# Mutating a minibinder against an F-box associated domain

The target was an F-box associated domain-containing protein from the IRL clade.

Target sequence: MNASDNPRIGSLFNGAIHWLAFRCDIPMNVIVAFDLTERKVLEMSLPDDFAYNDPYYCDLWVFGEFLSLWSMGNDTVEIWVMKEYKVHSSWTITLVLPIDGISTQYFSPICCTNSGDIIGTDGSSGLVKYDDKGKFLDHRSYGNDERGSQVVMYVESLLSLPVVDSVQS

Starting minibinder: MKKIEELLEKISEILSQKMNKEKIKELKQLLIELAKEYKKNGIDELIYKITKDDPPKGKHQTLYIYIIDGKYYAALYPN

Here is the predicted structure of the unmutated complex.
């Protein structure tokens, strides 16, 4: 993975890039979408019950075929999906992932495998894997000074990506 | 424009520190004030980026500030 690649902010879904933003003049947190074809900016509301705190504890991602949100609470991470794109009332919680067994008490989803497994970071040097029903499967911790490089390589391996020379320390 | 520069300096100072809940709250308050100043000065279209590079043990922080059609947004990302 090339670290000099430009920041790819947001989640590409349905021909638009989506990201969370703070609308400073209201103020309020919102979802912003940039439609790549129409080249227009659209704004969408967060789900009514969504627990937004700060960007370290929630974000957008793509979960299977849905635009999704994750939000971390005390002992869980809630996964929301928008069942019908651009329909606010279609937001629903689809999974609640227990994190009380993770030593860092943190989980941030990164990707979903073809079988529906959810892979994400423990916020430090480890990766965690859940199945498509939210059952904990695996936690691998890389407690070395090279934490970032090892995490990137492990995610690439879990996604069946080719090994690249970017794994250097 | 002098007030805008002062707010941007304060924002840049917060971005150079380790981020926590209190710093996020301070950052949001400065962004609210900054949006008021941009509006007062008639600025209704802008894209501005603040990147802090080479932080000692912390993550590199990038803040995007953008004004589109009079709507004021900010988004904070790790590098």
């Amino acid at each position: 993975m090339n670290a000099s690649d430009n920041p790819r902010i947001g989640s590409l879904f349905n021909g638009a890039i989506h990201w969370l933003a703070f609308r400073c003049d209201i103020p309020m947190n919102v979802i912003v979408a940039f439609d790549l074809t129409e080249r227009k900016v659209l704004e969408m509301s967060l789900p009514d019950d969504f627990a937004y705190n700060d960007p370290y504890y929630c974000d957008l991602w793509v979960f299977g075929e849905f635009l999704s949100l994750w939000s971390m609470g005390n002992d869980t991470v809630e996964i929301w999906v928008m069942k019908e794109y651009k329909v606010h009332s279609s937001w629903t919680i689809t999974l609640v992932l227990p994190i009380d067994g993770i030593s860092t008490q943190y989980f941030s989803p990164i990707c979903c495998t073809n079988s529906g497994d959810i892979i994400g970071t423990d916020g430090s040097s480890g990766l965690v894997k859940y199945d498509d029903k939210g059952k904990f499967l695996d936690h691998r911790s890389y407690g070395n000074d090279e934490r970032g490089s090892q995490v990137v390589m492990y995610v690439e391996s879990l996604l069946s990506l080719p090994v690249v020379d970017s794994v250097q320390s | 424009m002098k007030k805008i520069e002062e707010l941007l300096e304060k924002i840049s100072e917060i971005l150079s520190q380790k981020m926590n809940k209190e710093k996020i709250k301070e950052l949001k308050q400065l962004l609210i004030e900054l949006a008021k100043e941009y509006k007062k000065n008639g600025i209704d279209e802008l894209i501005y980026k603040i990147t802090k590079d080479d932080p000692p043990k912390g993550k590199h922080q990038t803040l995007y500030i953008y004004i589109i059609d009079g709507k004021y947004y900010a988004a904070l990302y790790p590098n």

All the structures and effects described here were computed from predicted models of the binding interface, not measured.

## Round 1: G70H

The first mutation put a histidine in place of G70, a binder loop residue that only grazed the target's D25. Predicted affinity stayed about the same, and the starting design remained the incumbent.

H70 also just brushed D25. The binder shifted its pose and its Y64 lost contact with the target's I9, but the new ring found nothing firm to hold.

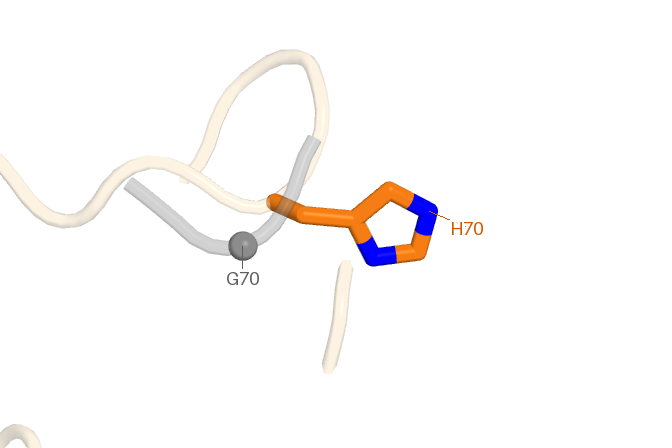
G70H, with no target residue near enough to draw; close-ups show the old side chain in gray, the new one in orange and target residues in blue. In every panel, a dashed line is a polar contact in that particular model; the discussion ignores those that don't recur across predictions.

## Round 2: K71W

K71, on the binder's third strand, lay against the target's R23, placing like charges close together. The tryptophan variant was predicted to bind far more weakly and was dropped.

It could not be placed on the target with confidence. A rigid indole may be too bulky for a spot that suited a slender, flexible lysine, even though the swap removed a potential repulsion.

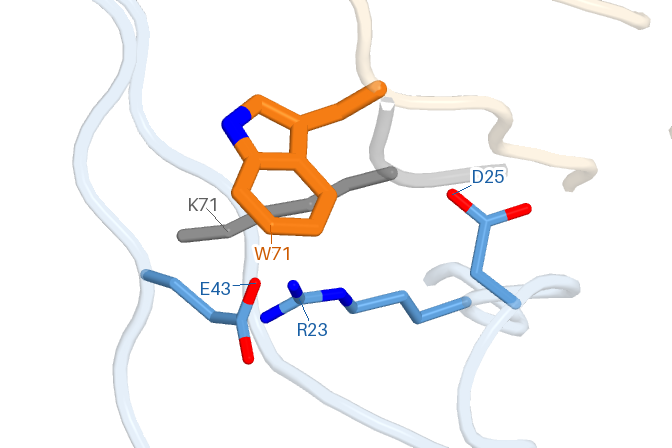
K71W with target residues R23, D25 and E43.

## Round 3: Y73Q

The binder's Y73, also on the third strand, packed against the target's A21, R23, V30 and V32 and hydrogen-bonded to its E43. With glutamine there, predicted affinity fell sharply, and the incumbent stood.

No reliable pose emerged. Glutamine can form hydrogen bonds, but it probably could not replace the broad ring that covered this largely nonpolar patch.

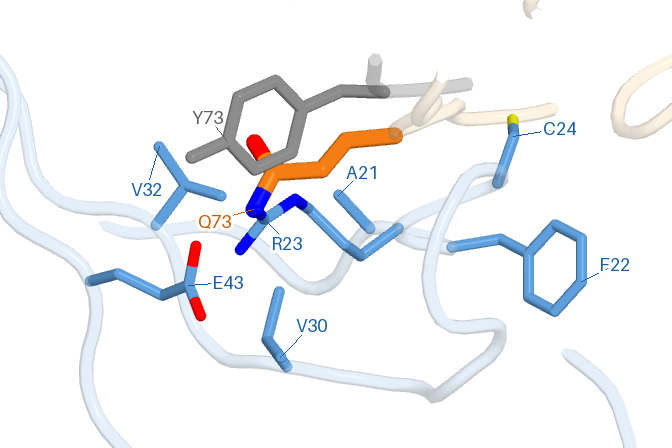
Y73Q laid onto the earlier design's pose, with target residues A21, F22, R23, C24, V30, V32 and E43.

## Round 4: K28R

On the binder's second helix, K28 rested against the target's F22. Changing it to arginine was expected neither to help nor to hurt, so the lysine stayed.

R28 kept the F22 contact and added a hydrogen bond to the target's N29, while binder Y64 came off target I9. Both side chains have a long aliphatic stem, which may be what matters beside a phenylalanine.

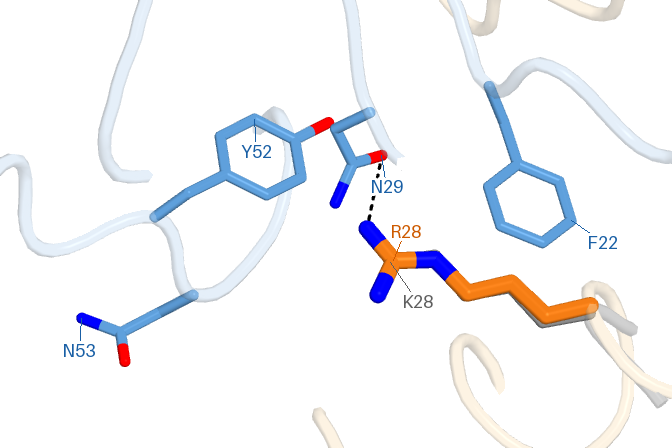
K28R with target residues F22, N29, Y52 and N53.

## Round 5: Y73E

This round put glutamate in place of binder Y73, the tyrosine that lay across the target's A21, R23, V30 and V32 and bonded to E43. The mutation was expected to hurt badly and was discarded.

Again the binding mode was uncertain. A negative charge near the target's E43 would be unwelcome, but neutral glutamine had fared badly too, so losing the aromatic ring was the likelier common cause.

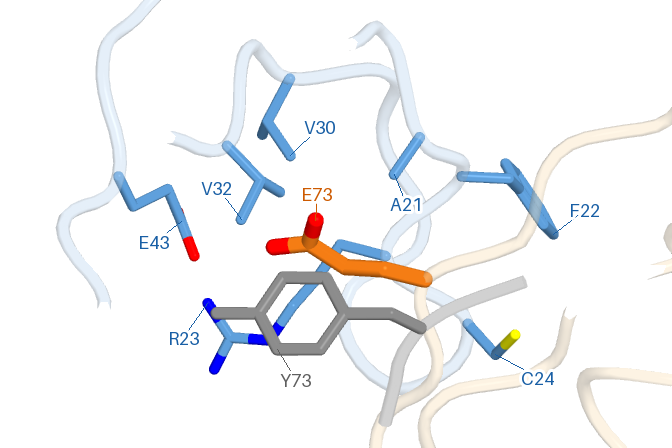
Y73E laid onto the earlier design's pose, with target residues A21, F22, R23, C24, V30, V32 and E43.

## Round 6: Q61Y

Q61, on the binder's second strand, had no consistent contact with the target. With tyrosine in its place, the design was predicted to bind more tightly and became the incumbent.

Y61 hydrogen-bonded to the target's D54 and packed on P55. The pose shifted: binder I24 met target N53, and binder K59 formed a salt bridge with D54 and leaned on Y56, although binder Y64 left target I9. Aromatic rings pack well against proline, and this one seems to have drawn a target loop into the interface.

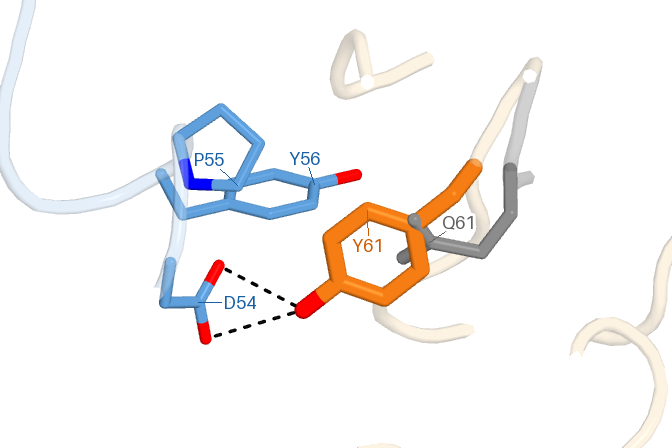
Q61Y, with the old binder laid onto the new pose, beside target residues D54, P55 and Y56.

## Round 7: A74E

A74, on the binder's third strand, made a backbone-to-backbone hydrogen bond with the target's F22. Glutamate brought a large decrease in predicted affinity and was not kept.

The variant had no dependable pose. Paired backbones sit close together, so a longer, charged side chain may have crowded the junction or been buried without a partner.

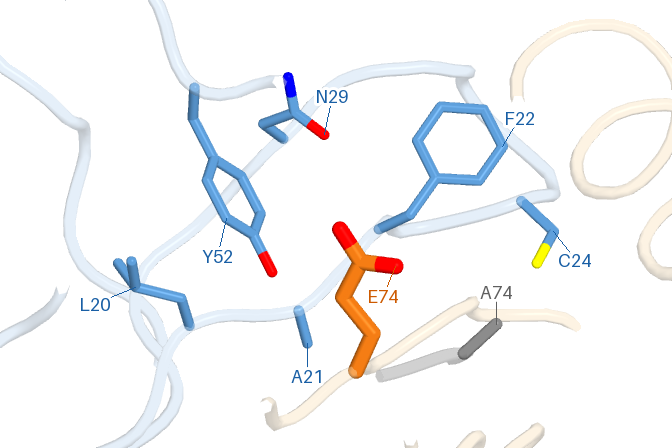
A74E laid onto the earlier design's pose, with target residues L20, A21, F22, C24, N29 and Y52.

## Round 8: N79Y

The binder's C-terminal residue, N79, made only glancing contact with the target's R8. A tyrosine there left predicted affinity essentially unchanged, and the incumbent held.

Y79 settled on no target residue. A chain end is often mobile, which may explain why the extra surface went unused.

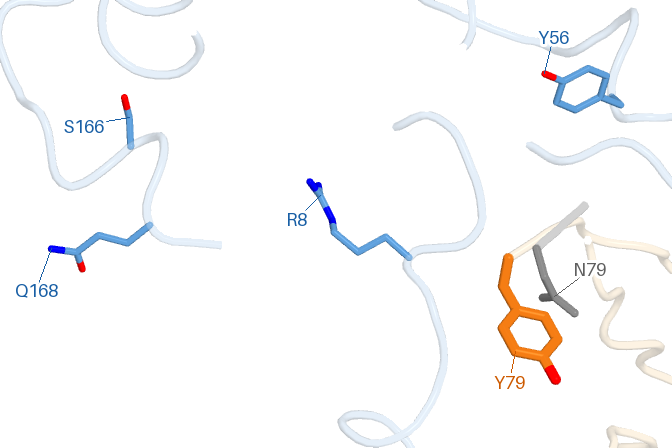
N79Y with target residues R8, Y56, S166 and Q168.

## Round 9: Y72W

The binder's Y72 paired its backbone with the target's C24 and laid its side chain on D25. Tryptophan was expected to hurt a great deal, so it was left behind.

W72 preserved the backbone bond and packed on C24 instead of D25. That small change does not account for so large a drop, though the bigger ring may have fitted awkwardly.

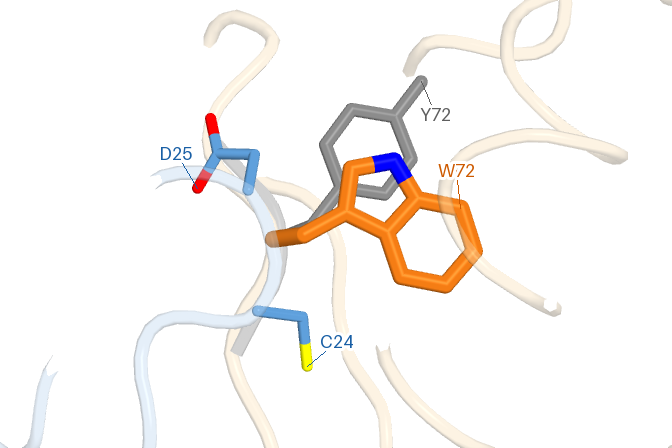
Y72W with target residues C24 and D25.

## Round 10: L31V and Y72M

Two binder positions changed together: L31, on the second helix, which touched the target's F22, and Y72, which bonded to the backbone of C24 and packed on D25. Predicted affinity increased, and both mutations entered the incumbent.

V31 touched both F22 and C24, while M72 kept the backbone bond and packed on C24. Binder Y64 returned to target I9, and the salt bridge from binder K59 to target D54 disappeared. Smaller nonpolar side chains may nest better around the cysteine. W72 had also touched C24, so that contact alone was not enough, and neither mutation was tested separately.

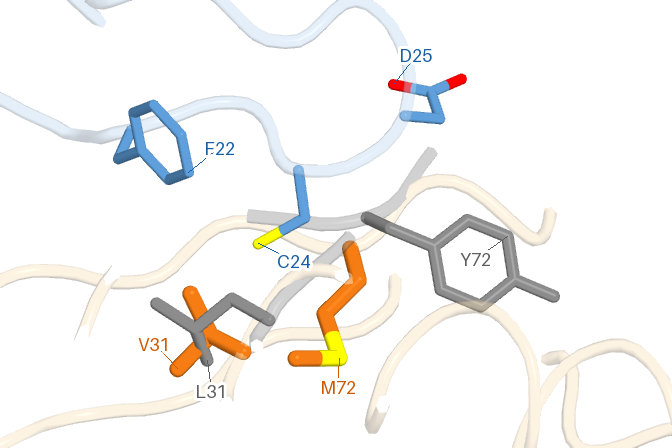
Y72M and L31V with target residues F22, C24 and D25.

## Round 11: Y61N

By now the binder's Y61 hydrogen-bonded to the target's D54 and packed on both P55 and Y56. The asparagine version was predicted to bind much more weakly, and the tyrosine stayed.

N61 had no lasting contact with the target. As the pose shifted, binder I24 reached target P55, but binder K59 and Y73 lost their packing on Y56 and E43, respectively. Like the original glutamine, asparagine apparently lacked the reach and flat surface to hold this loop.

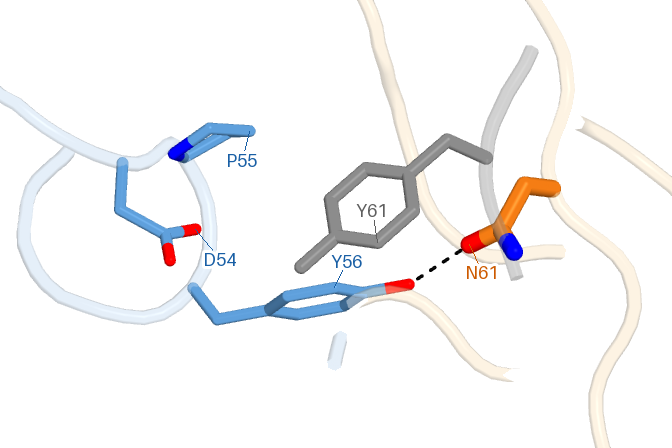
Y61N with target residues D54, P55 and Y56.

## Round 12: Y77W

Y77, late in the binder's third strand, sat against the target's I9. Tryptophan made little difference to predicted affinity and was not adopted.

W77 spread across the target's R8, I9 and W19, and binder Y61 gained packing on target D54, while binder Y64 lost I9. The changes may have offset one another; a wider footprint did not by itself improve the prediction.

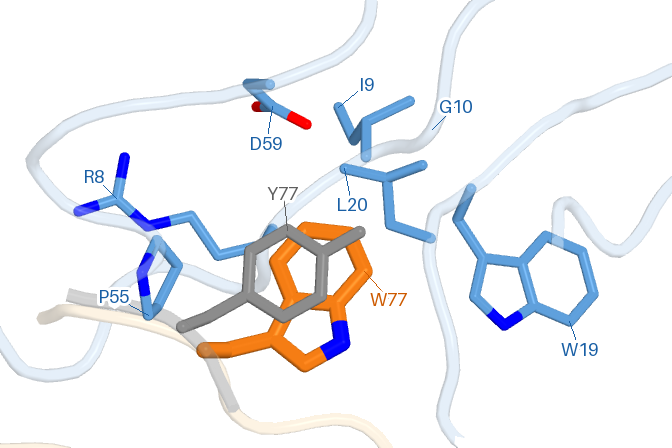
Y77W with target residues R8, I9, G10, W19, L20, P55 and D59.

## Round 13: A35L and Y64N

A35, on the binder's second helix, scarcely reached the target's C24, while Y64, on its second strand, packed on the target's I9. Together the mutations were expected to hurt, and both were dropped.

L35 packed on C24, but binder V31 lost that contact, and binder M72 picked up target D25. N64 only skimmed the target's R8. Crowding around the cysteine or removal of the tyrosine ring could each have been responsible.

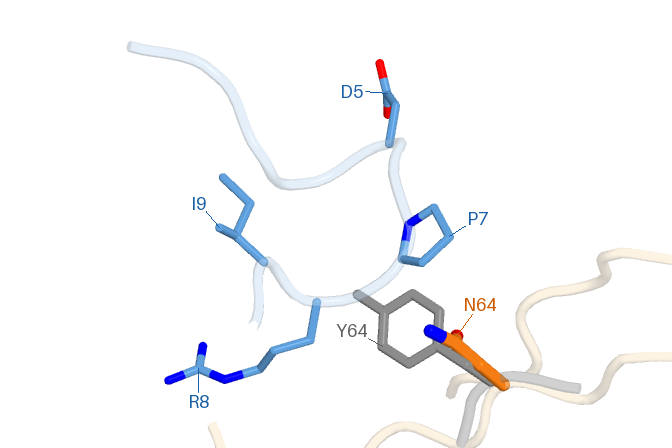
Y64N with target residues D5, P7, R8 and I9.

## Round 14: K71D and P78I

Both mutations fell on the binder's third strand, where K71 lay against the target's like-charged R23 and P78 packed on its P55 and Y56. Predicted affinity decreased, leaving the incumbent in place.

D71 formed a salt bridge with R23 but sat near the target's negative D25, exchanging one possible repulsion for another. I78 kept the proline's contacts, and binder Y61 added packing on target D54. The cost may have come from the new charge or from losing proline's rigidity; this pair could not separate the two.

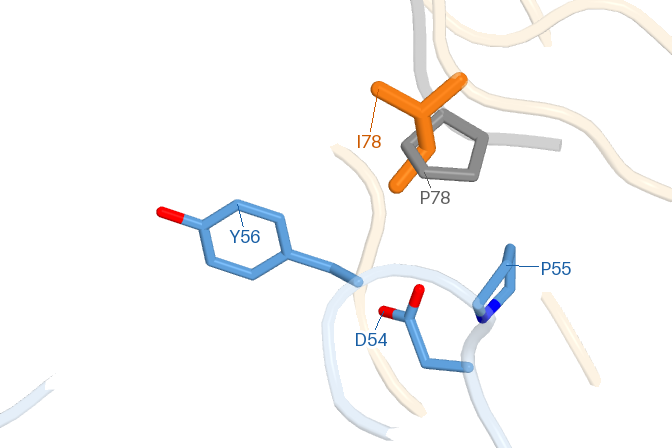
P78I with target residues D54, P55 and Y56.

## Round 15: A75T

The binder's A75, in the middle of the third strand, packed on the target's A21. Threonine was expected to help, and the variant took over as the incumbent.

T75 hydrogen-bonded to the backbone of the target's L20. Elsewhere, binder H60 gained a backbone hydrogen bond to target Y56, binder Y66 bonded to target W19, and binder Y61 packed on D54, while binder Y64 and Y77 both left I9. Threonine favors strands and carries a hydroxyl, so it plausibly extended the pairing with the target's strand.

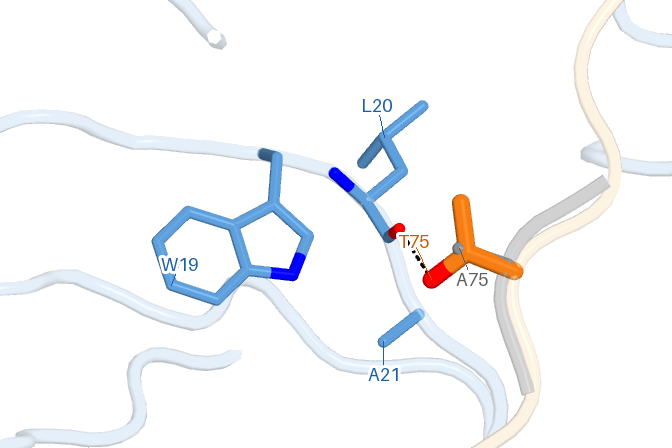
A75T with target residues W19, L20 and A21.

## Round 16: K59Y

K59, in a binder loop, packed on the target's Y56 and hydrogen-bonded to its Y57. With tyrosine substituted, the design was predicted to bind about as tightly as before, and the lysine was retained.

Y59 made no persistent target contact, and binder H60, Y61 and N79 all lost interactions with Y56. The contacts do not explain why this cost so little.

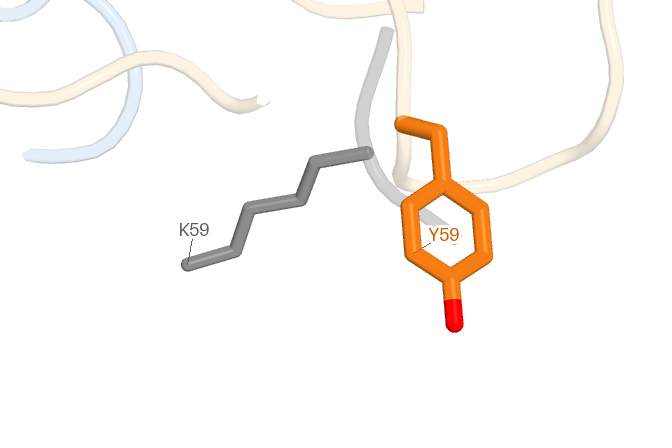
K59Y, with the old binder laid onto the new pose and no target residue near enough to draw.

## What this target wants from a binder

The best design came from round 15 and carried L31V, Q61Y, Y72M and A75T. It had a confidently modelled interface and was predicted to bind far more tightly than the starting design.

Final minibinder: MKKIEELLEKISEILSQKMNKEKIKELKQLVIELAKEYKKNGIDELIYKITKDDPPKGKHYTLYIYIIDGKMYATLYPN

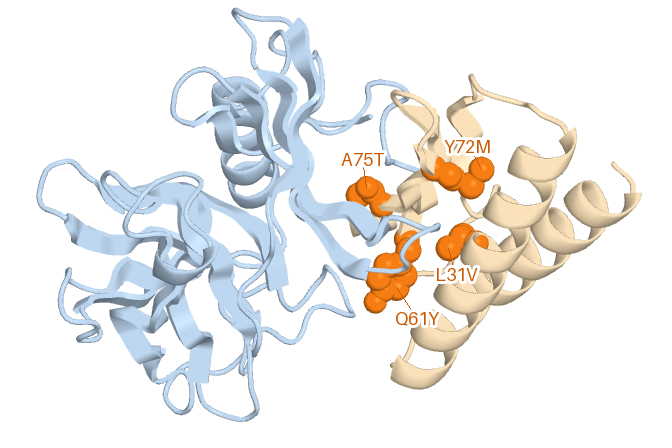
The whole final complex, with the target in pale blue, the binder in pale orange and side chains that differ from the start as orange spheres.

The predictions favored a binder strand laid along the target's L20 to C24, with backbone pairing at binder positions 72 and 74 and a threonine hydrogen bond from 75. They favored a small alanine at 74 and a tyrosine at 73, covering the target's A21, R23, V30 and V32 and bonding to E43.

Another tyrosine, at binder position 61, was favored for holding the target's D54 to Y56 loop. Around the target's F22 and C24, the preferred combination was modest and nonpolar: valine at binder 31 with methionine at 72. Binder positions 28, 59, 70, 77 and 79 tolerated the substitutions tried, without a predicted gain.

The models argued against trading the tyrosines at 61 and 73 for smaller polar residues, placing tryptophan at 71 or 72, and putting glutamate at 74. A35L with Y64N and K71D with P78I were also disfavored, though only as pairs.